# Side-chain swaps in a nanobody against a plant gamma-butyrobetaine hydroxylase-like domain

A surface of helices and loops that mixes aromatic, polar and charged groups poses a chemical problem: a binder must cover its nonpolar patches while replacing the hydrogen bonds that displaced water had supplied. The target here was such a surface, on a gamma-butyrobetaine hydroxylase-like N-terminal domain-containing protein from Pentapetalae. All structures and binding outcomes were computed rather than measured.

Target sequence: MSEFLRIHSPAVDAKVRSIAGEKVISGRRHVGIMSAEPVGNYGVRIVFDDLHNTGIYSWDYLYHLGSNKFSLMRNYIKTLNKYGLKRDPPRRK

Starting nanobody: QVQLQESGGGLVQAGGSLRLSCAASGRTDSIATMGWFRQAPGKEREFVAAVSLFTDSTYYADSVKGRFTISRDNAKNTVFLQMNSLKPEDTAVYYCAGRILMRISTDEYYYDYWGKGTQVTVSS

Folding the sequences together gives this model.
Amino acid sequence: MSEFLRIHSPAVDAKVRSIAGEKVISGRRHVGIMSAEPVGNYGVRIVFDDLHNTGIYSWDYLYHLGSNKFSLMRNYIKTLNKYGLKRDPPRRK
Amino acid sequence: QVQLQESGGGLVQAGGSLRLSCAASGRTDSIATMGWFRQAPGKEREFVAAVSLFTDSTYYADSVKGRFTISRDNAKNTVFLQMNSLKPEDTAVYYCAGRILMRISTDEYYYDYWGKGTQVTVSS
């Protein structure tokens, strides 16, 4: 799912605010993938339609994400609830 | 179900060296970051060093930068803290910590797994 990959991107978002020393990504429930571009044999760079394009996902990291999907998603939802954030994007400007 | 076990602590004279080890067991595929915190008597637990197991990126507290080196086994199940030029103020219980996320944090709140700690005592 595109949201799952987006919220666990290995790259730091300049626009995402830090909460308690941690950048918590929210509002990405409906984010899409625009492209996935190979980076040699290392992995893939994924470009999302929210213009996040700096995440390079190694094959080992993708395996980690897949193997721990439920635990990672559970922790993410708990963190959102703790800080009053939502998966759904805020109202459009 | 992740267990972290520290070893290598002990008593050492100022200027000496120690190497701490942290072995992970159980569901070790759930660990993406490993690091070290320490707690001196009467103080809050503080960040020492950490390494991302997917990028090999490292980060050190300013108080230990240049003296301590974090490293890991190729198998990802063991990390080491080489502590050189030890000072009496390095005396503390050292805790191994693990995080399911690959991003390093200096805040203990974000670490998911903890060892029991190993005592390091640096005498004058």
């Amino acid at each position: 799912m595109s949201e799952f990959l987006r919220i666990h991107s290995p790259a730091v978002d300049a626009k995402v605010r830090s909460i308690a020393g941690e950048k918590v990504i929210s509002g990405r429930r409906h984010v899409g993938i625009m492209s996935a571009e190979p980076v040699g044999n290392y992995g893939v760079r994924i470009v999302f339609d929210d213009l996040h394009n700096t995440g390079i996902y190694s094959w080992d990291y993708l395996y980690h994400l897949g193997s721990n999907k439920f635990s990672l998603m559970r922790n993410y939802i708990k963190t959102l609830n703790k800080y009053g954030l939502k998966r759904d994007p805020p109202r459009r400007k | 179900q992740v267990q972290l076990q520290e070893s290598g602590g002990g008593l050492v004279q100022a200027g000496g060296s120690l190497r701490l080890s942290c072995a992970a067991s159980g569901r070790t595929d759930s660990i993406a970051t490993m690091g070290w915190f320490r707690q001196a008597p009467g103080k809050e637990r503080e960040f020492v060093a950490a390494v991302s197991l997917f990028t090999d990126s490292t980060y050190y507290a300013d108080s230990v930068k240049g003296r301590f080196t974090i490293s890991r086994d190729n198998a990802k199940n063991t990390v080491f803290l080489q502590m050189n030029s030890l000072k009496p103020e390095d005396t503390a219980v050292y805790y191994c910590a693990g995080r399911i996320l690959m991003r390093i944090s200096t805040d203990e709140y974000y670490y998911d797994y903890w060892g029991k700690g190993t005592q390091v005592t640096v005498s004058s």

Residues are numbered sequentially along each chain, not by an antibody scheme. Every swap was made in the binder, and each candidate was compared with the reference, the best design up to that point. The first reference was the starting nanobody, which had no reliably predicted binding position.

## Y110Q

Y110Q, in CDR3, gave a predicted loss and was discarded. An aromatic ring became a flexible amide, but neither version docked convincingly, so no contact could explain the difference.

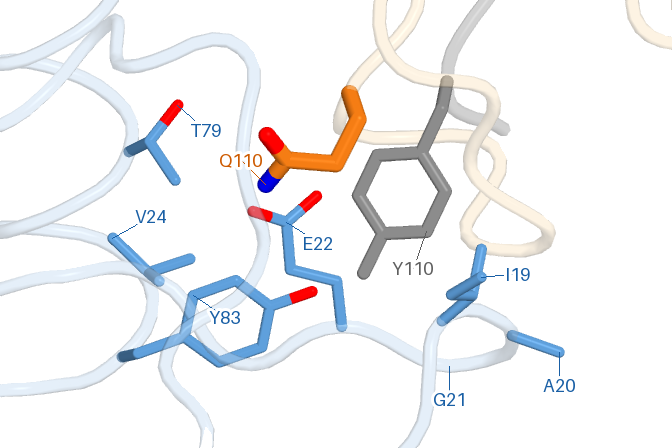
Y110Q with target Glu22, Thr79 and Tyr83; in close-ups the old side chain is gray, the new one orange and the target's residues blue. The close-ups each come from a single predicted structure, whose polar contacts are dashed; the text counts only contacts that most of the models share.

## S30D

With S30D in CDR1, the prediction was essentially unchanged. The added negative charge left the nanobody's placement as uncertain as before, and serine stayed.

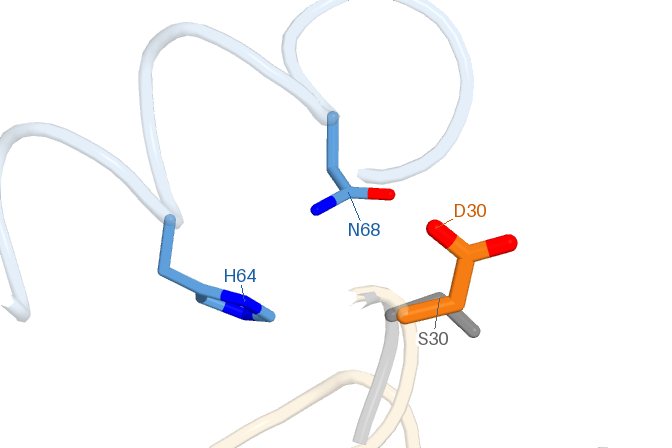
S30D with target His64 and Asn68.

## D112F

The CDR3 swap D112F came out behind in the prediction and was dropped. It exchanged a carboxylate for a hydrophobic ring, but with neither design reliably placed, the cause remained unclear.

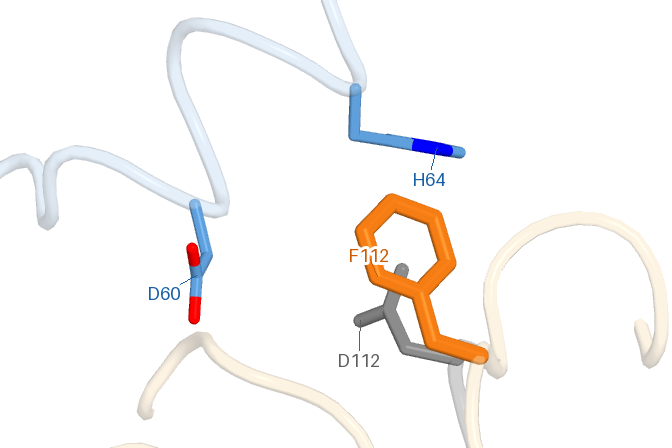
D112F with target Asp60 and His64, the old binder laid onto the new pose.

## S57N, I100L and Y109S

Together, S57N, I100L and Y109S produced a predicted gain and became the reference. A defined complex emerged, in which binder Leu100 lay against target Asn68, Ser71 and Leu72 and hydrogen-bonded through its backbone to His64. Binder Asn57, in CDR2, and Ser109, in CDR3, made no consistent contact.

Leucine branches farther from the backbone than isoleucine, which may have let CDR3 settle against this helical surface. The three swaps were not separated, however, so none could be credited alone.

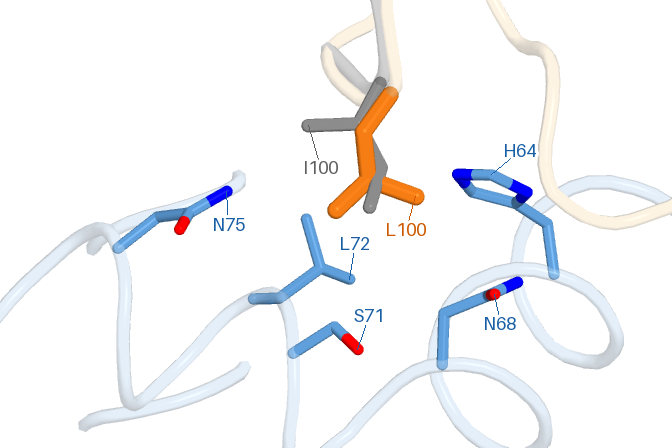
I100L with target His64, Asn68, Ser71 and Leu72.

## D29F, S30D and M102L

Combining D29F, S30D and M102L made no appreciable predicted difference, and the reference stood. Binder Phe29 kept the backbone hydrogen bonds to target His64 and Asn68 and added packing against Tyr63. Binder Asp30, like serine, only grazed the target, while Leu102 covered target Pro10 and Tyr61 as methionine had. Preserving these interactions probably accounted for the even result.

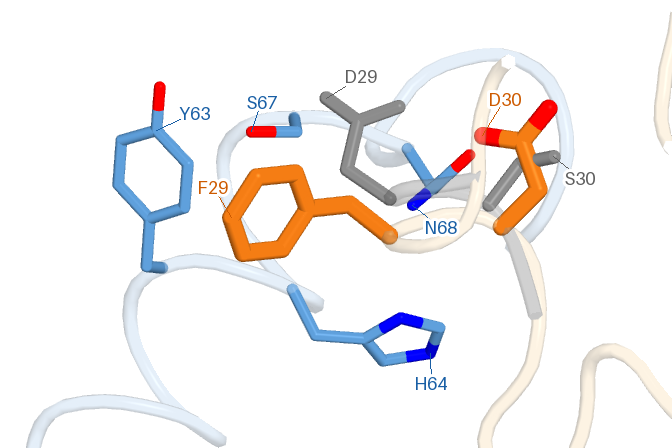
D29F and S30D with target Tyr63, His64 and Asn68.

## D29F, L100N and S105R

A large predicted loss followed D29F, L100N and S105R, and the candidate was rejected. It no longer docked reliably. Phe29 had been tolerated earlier, so suspicion fell on the other swaps. Binder Asn100 put a polar amide where leucine had met target Leu72, and Arg105 added bulk and charge where serine had brushed target Ile19 and Glu22. Either could have been responsible.

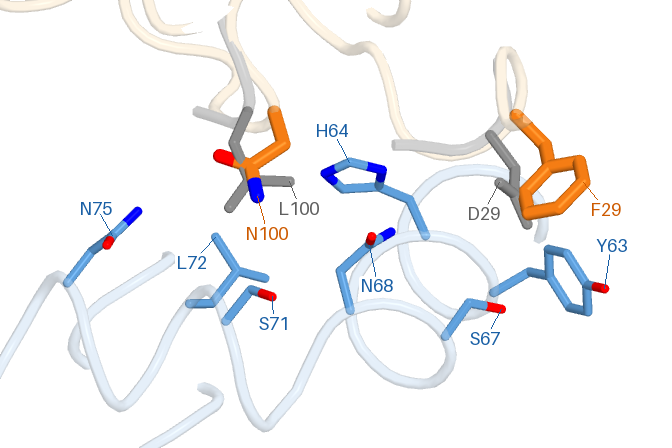
L100N and D29F with target His64, Asn68 and Leu72, the variant laid onto the earlier design's pose.

## R27Y

R27Y, in CDR1, left the prediction level and was not adopted. Arginine and tyrosine both made only glancing contact with target Ser67 and Asn68, suggesting that the position contributed little at this stage.

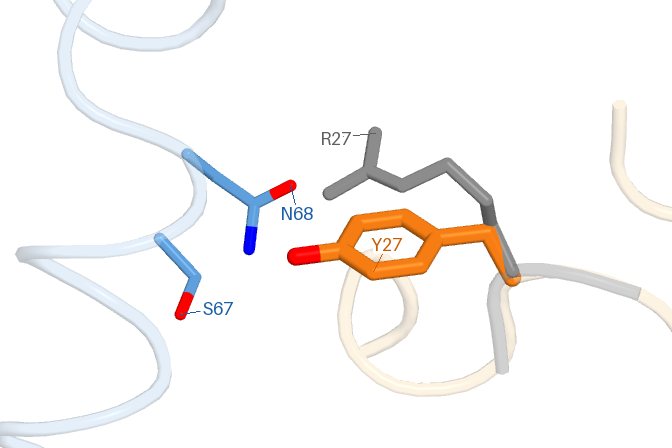
R27Y with target Ser67 and Asn68.

## L101F

The candidate carrying L101F came out ahead in the prediction and replaced the reference. Leucine at this CDR3 position had scarcely reached target His8 and Leu72, whereas phenylalanine packed against His8. The larger, flat ring probably filled space beside the imidazole that leucine had left open. Binder Thr106 also gained a hydrogen bond to the backbone of target Ile19.

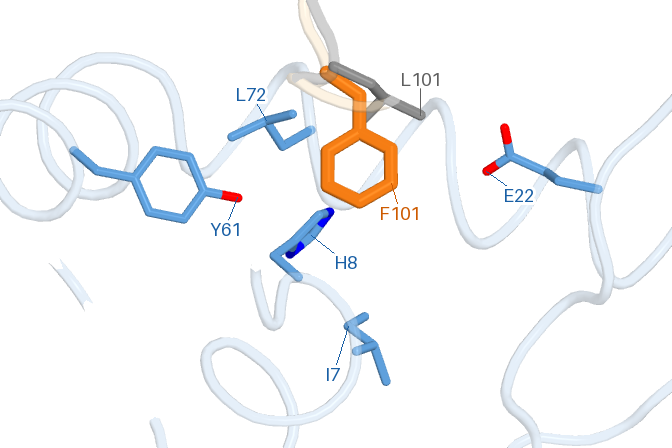
L101F with target His8 and Leu72.

## I31V, M102I and S105L

I31V, M102I and S105L fell far behind in the prediction and were abandoned. No dependable complex remained. Binder Ile31 and Ser105 had only skirted target His64 and Glu22, respectively, while Met102 had packed against target Pro10 and Tyr61. Since leucine had preserved that packing, isoleucine's branch near the backbone may have fitted poorly. Alternatively, position 105 may have lacked room for a larger residue.

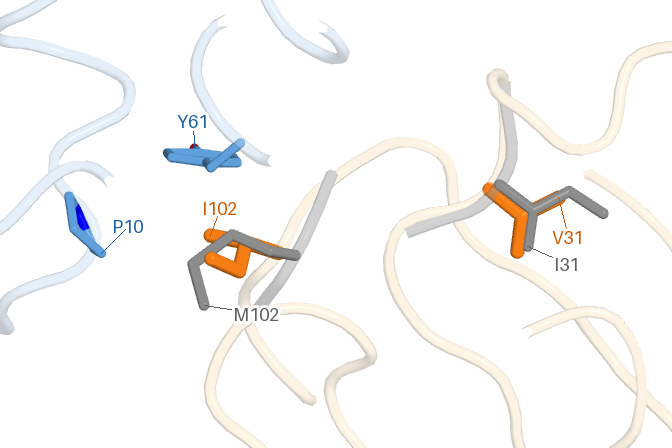
M102I and I31V with target Pro10 and Tyr61.

## F54R, R99G and F101T

For F54R, R99G and F101T, the result was a large predicted loss, and none was kept. The binding position became uncertain. In the reference, Phe54 of CDR2 had rested on target Asp60, Tyr61 and His64, Arg99 had formed a salt bridge with target Glu22, and Phe101 had covered target His8. Removing both rings and the charge pairing together obscured what each was worth.

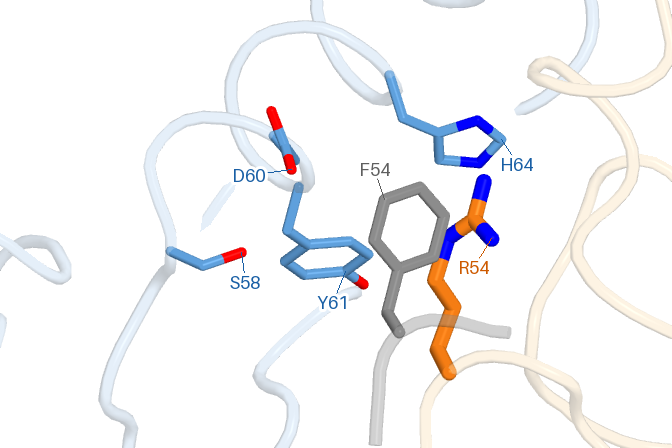
F54R with target Asp60, Tyr61 and His64.

## F54W and D107T

Pairing F54W with D107T brought a large predicted loss, leaving the reference in place. This candidate also lacked a reliable placement. Tryptophan preserved aromatic character but may have been too large for the space beside target Asp60, Tyr61 and His64. Binder Asp107 had been only marginally in contact with target Ala20, although losing its charge could also have mattered.

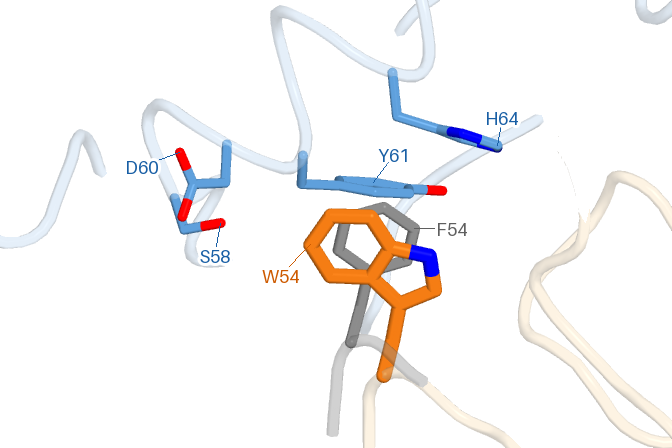
F54W with target Asp60, Tyr61 and His64.

## S30F, A32P and R103F

The set S30F, A32P and R103F came out behind in the prediction and was not retained. Binder Phe30 now packed against target His64, as did Pro32 in place of alanine. Binder Arg103 had hydrogen-bonded to the backbone of target Ser9 and Ala11, whereas Phe103 lay against Val12 and Lys23.

The nanobody shifted. Its Leu100 gained packing on target His64 and its Asp107 a salt bridge to target Lys82, but Asp29 lost its backbone bonds to His64 and Asn68, and Phe54 left Asp60. The new contacts apparently did not repay those lost.

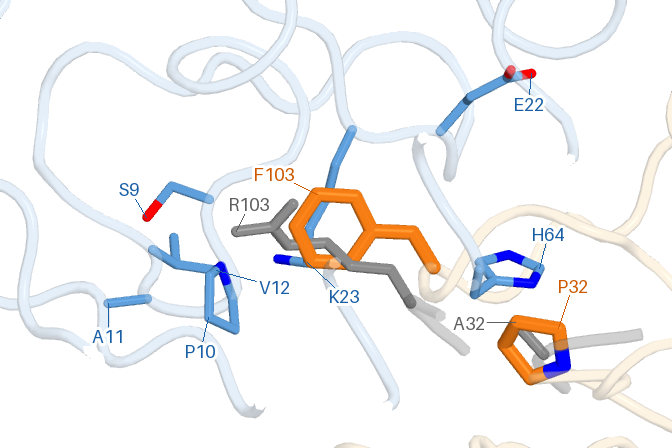
R103F and A32P with target Ser9, Ala11, Val12, Lys23 and His64.

## F54I and D112E

F54I with D112E ended far behind in the prediction and was discarded. No trustworthy complex formed. Isoleucine kept position 54 hydrophobic but offered no flat face to target Tyr61 and His64. Glutamate lengthened the side chain through which binder Asp112 had hydrogen-bonded to target Asn75. Geometry may have mattered at either site, since the general chemistry of both was conserved.

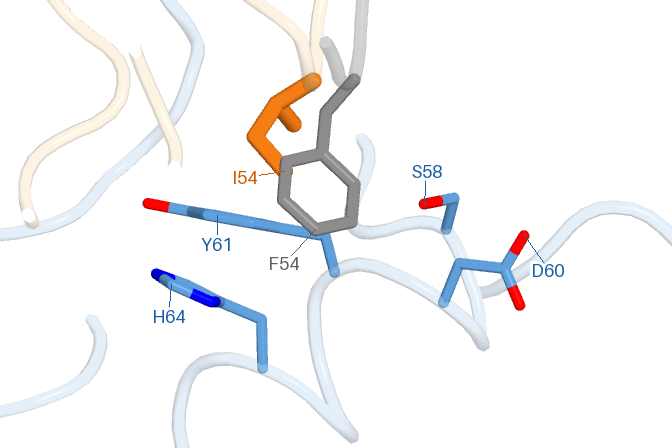
F54I with target Asp60, Tyr61 and His64.

## D29N and Y110F

D29N and Y110F yielded a predicted gain, and both were carried forward. Binder Asn29 shed a charge while retaining the backbone bonds to target His64 and Asn68. Binder Phe110 gave up tyrosine's hydrogen bond to target Tyr83 and instead packed against Thr79, Lys82 and Tyr83.

Binder Phe101 extended its contacts to target Leu72, Asn75 and Tyr76, while Thr106 lost its bond to target Ile19. Closer seating of CDR3 may explain the gain, though neither swap was isolated.

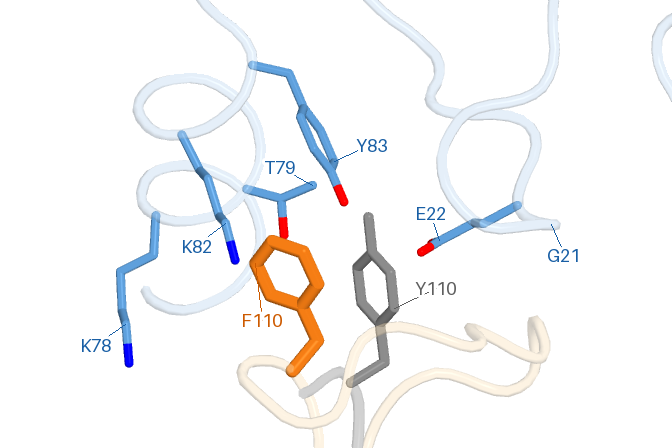
Y110F with target Thr79, Lys82 and Tyr83.

## S30L

On its own, S30L caused a predicted loss, so serine remained. Leucine only brushed target Asn68, adding no real packing. Binder Arg27 lost the hydrogen bonds it had by then formed with target Asn68 and the Ser67 backbone, and Asp112 lost its bond to target Asn75. The extra bulk may have disturbed the seating of CDR1.

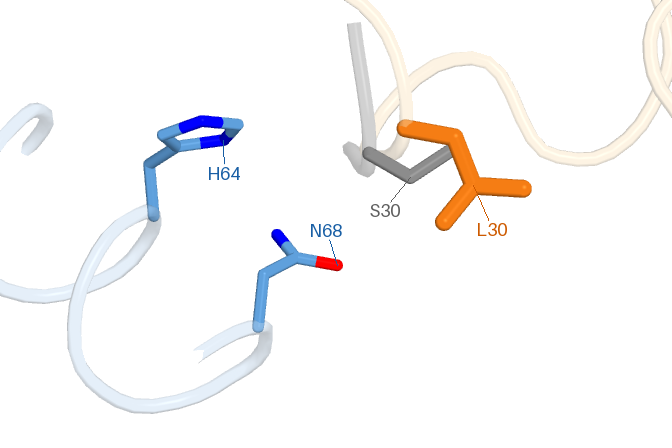
S30L with target His64 and Asn68.

## F110Q

F110Q came out ahead in the prediction and became the reference. Glutamine gave up the ring's contact with target Lys82 but still packed against Thr79 and Tyr83, and it added a hydrogen bond to Thr79. An amide plausibly suited these hydroxyl-bearing neighbors. Glutamine here had been unfavorable in the starting nanobody, so its value seemed to depend on an already established interface.

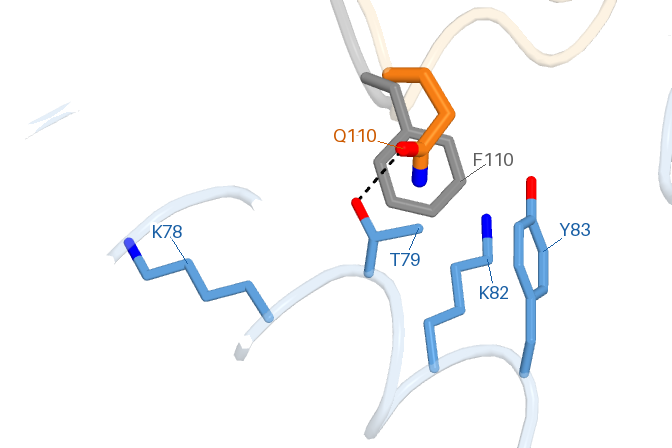
F110Q with target Thr79, Lys82 and Tyr83.

## S30L and M34E

A predicted loss accompanied S30L and M34E, and the reference was unchanged. Binder Leu30 hardly met target His64 and Asn68, and Arg27 again lost its hydrogen bonds, although Leu100 gained packing on Asn68. Position 34 had no consistent target contact with either side chain. It usually points into a nanobody's core, where charge is costly, but its effect could not be separated from that of Leu30.

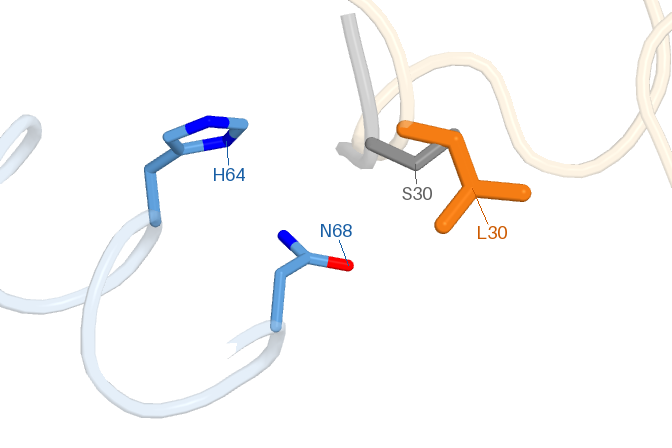
S30L with target His64 and Asn68.

## The resulting design and the target's preferences

The best design carried D29N, S57N, I100L, L101F, Y109S and Y110Q. It came out far ahead of the start in the prediction, with a confidently modelled interface.

Final nanobody: QVQLQESGGGLVQAGGSLRLSCAASGRTNSIATMGWFRQAPGKEREFVAAVSLFTDNTYYADSVKGRFTISRDNAKNTVFLQMNSLKPEDTAVYYCAGRLFMRISTDESQYDYWGKGTQVTVSS

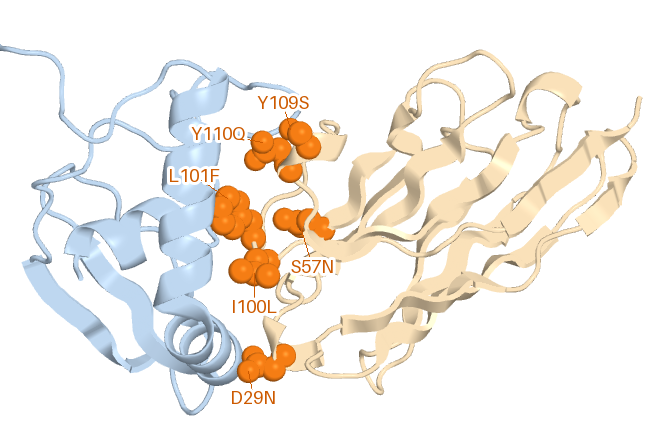
The whole final complex, with the target pale blue, the binder pale orange and the side chains that differ from the start as orange spheres.

The predictions favored a hydrophobic center built mainly from CDR3. Binder Leu100 met target Ser71 and Leu72, Phe101 covered His8, Leu72, Asn75 and Tyr76, and Met102 lay on Pro10 and Tyr61, where leucine also appeared acceptable. From CDR2, Phe54 rested on target Asp60, Tyr61 and His64. Single swaps directly supported phenylalanine at 101 and, once the nanobody was docked, glutamine at 110.

Around this center, the models favored complementary polar groups. Binder Arg99 and Arg103 paired with target Glu22, and Arg103 and Thr106 bonded to the target's backbone. Binder Asp107 and Ser109 engaged target Lys82, Gln110 bonded to Thr79, and Asp112 to Asn75. In CDR1, Ala32 packed on target His64, Arg27 bonded to Ser67 and Asn68, and position 29 bonded through its backbone with each side chain tried.

The predictions argued against bulky hydrophobic residues at position 30. More tentatively, because these swaps came in groups, they disfavored replacing Phe54, enlarging Ser105, placing polar residues at 100 or 101, using isoleucine at 102, or removing the arginines at 99 and 103.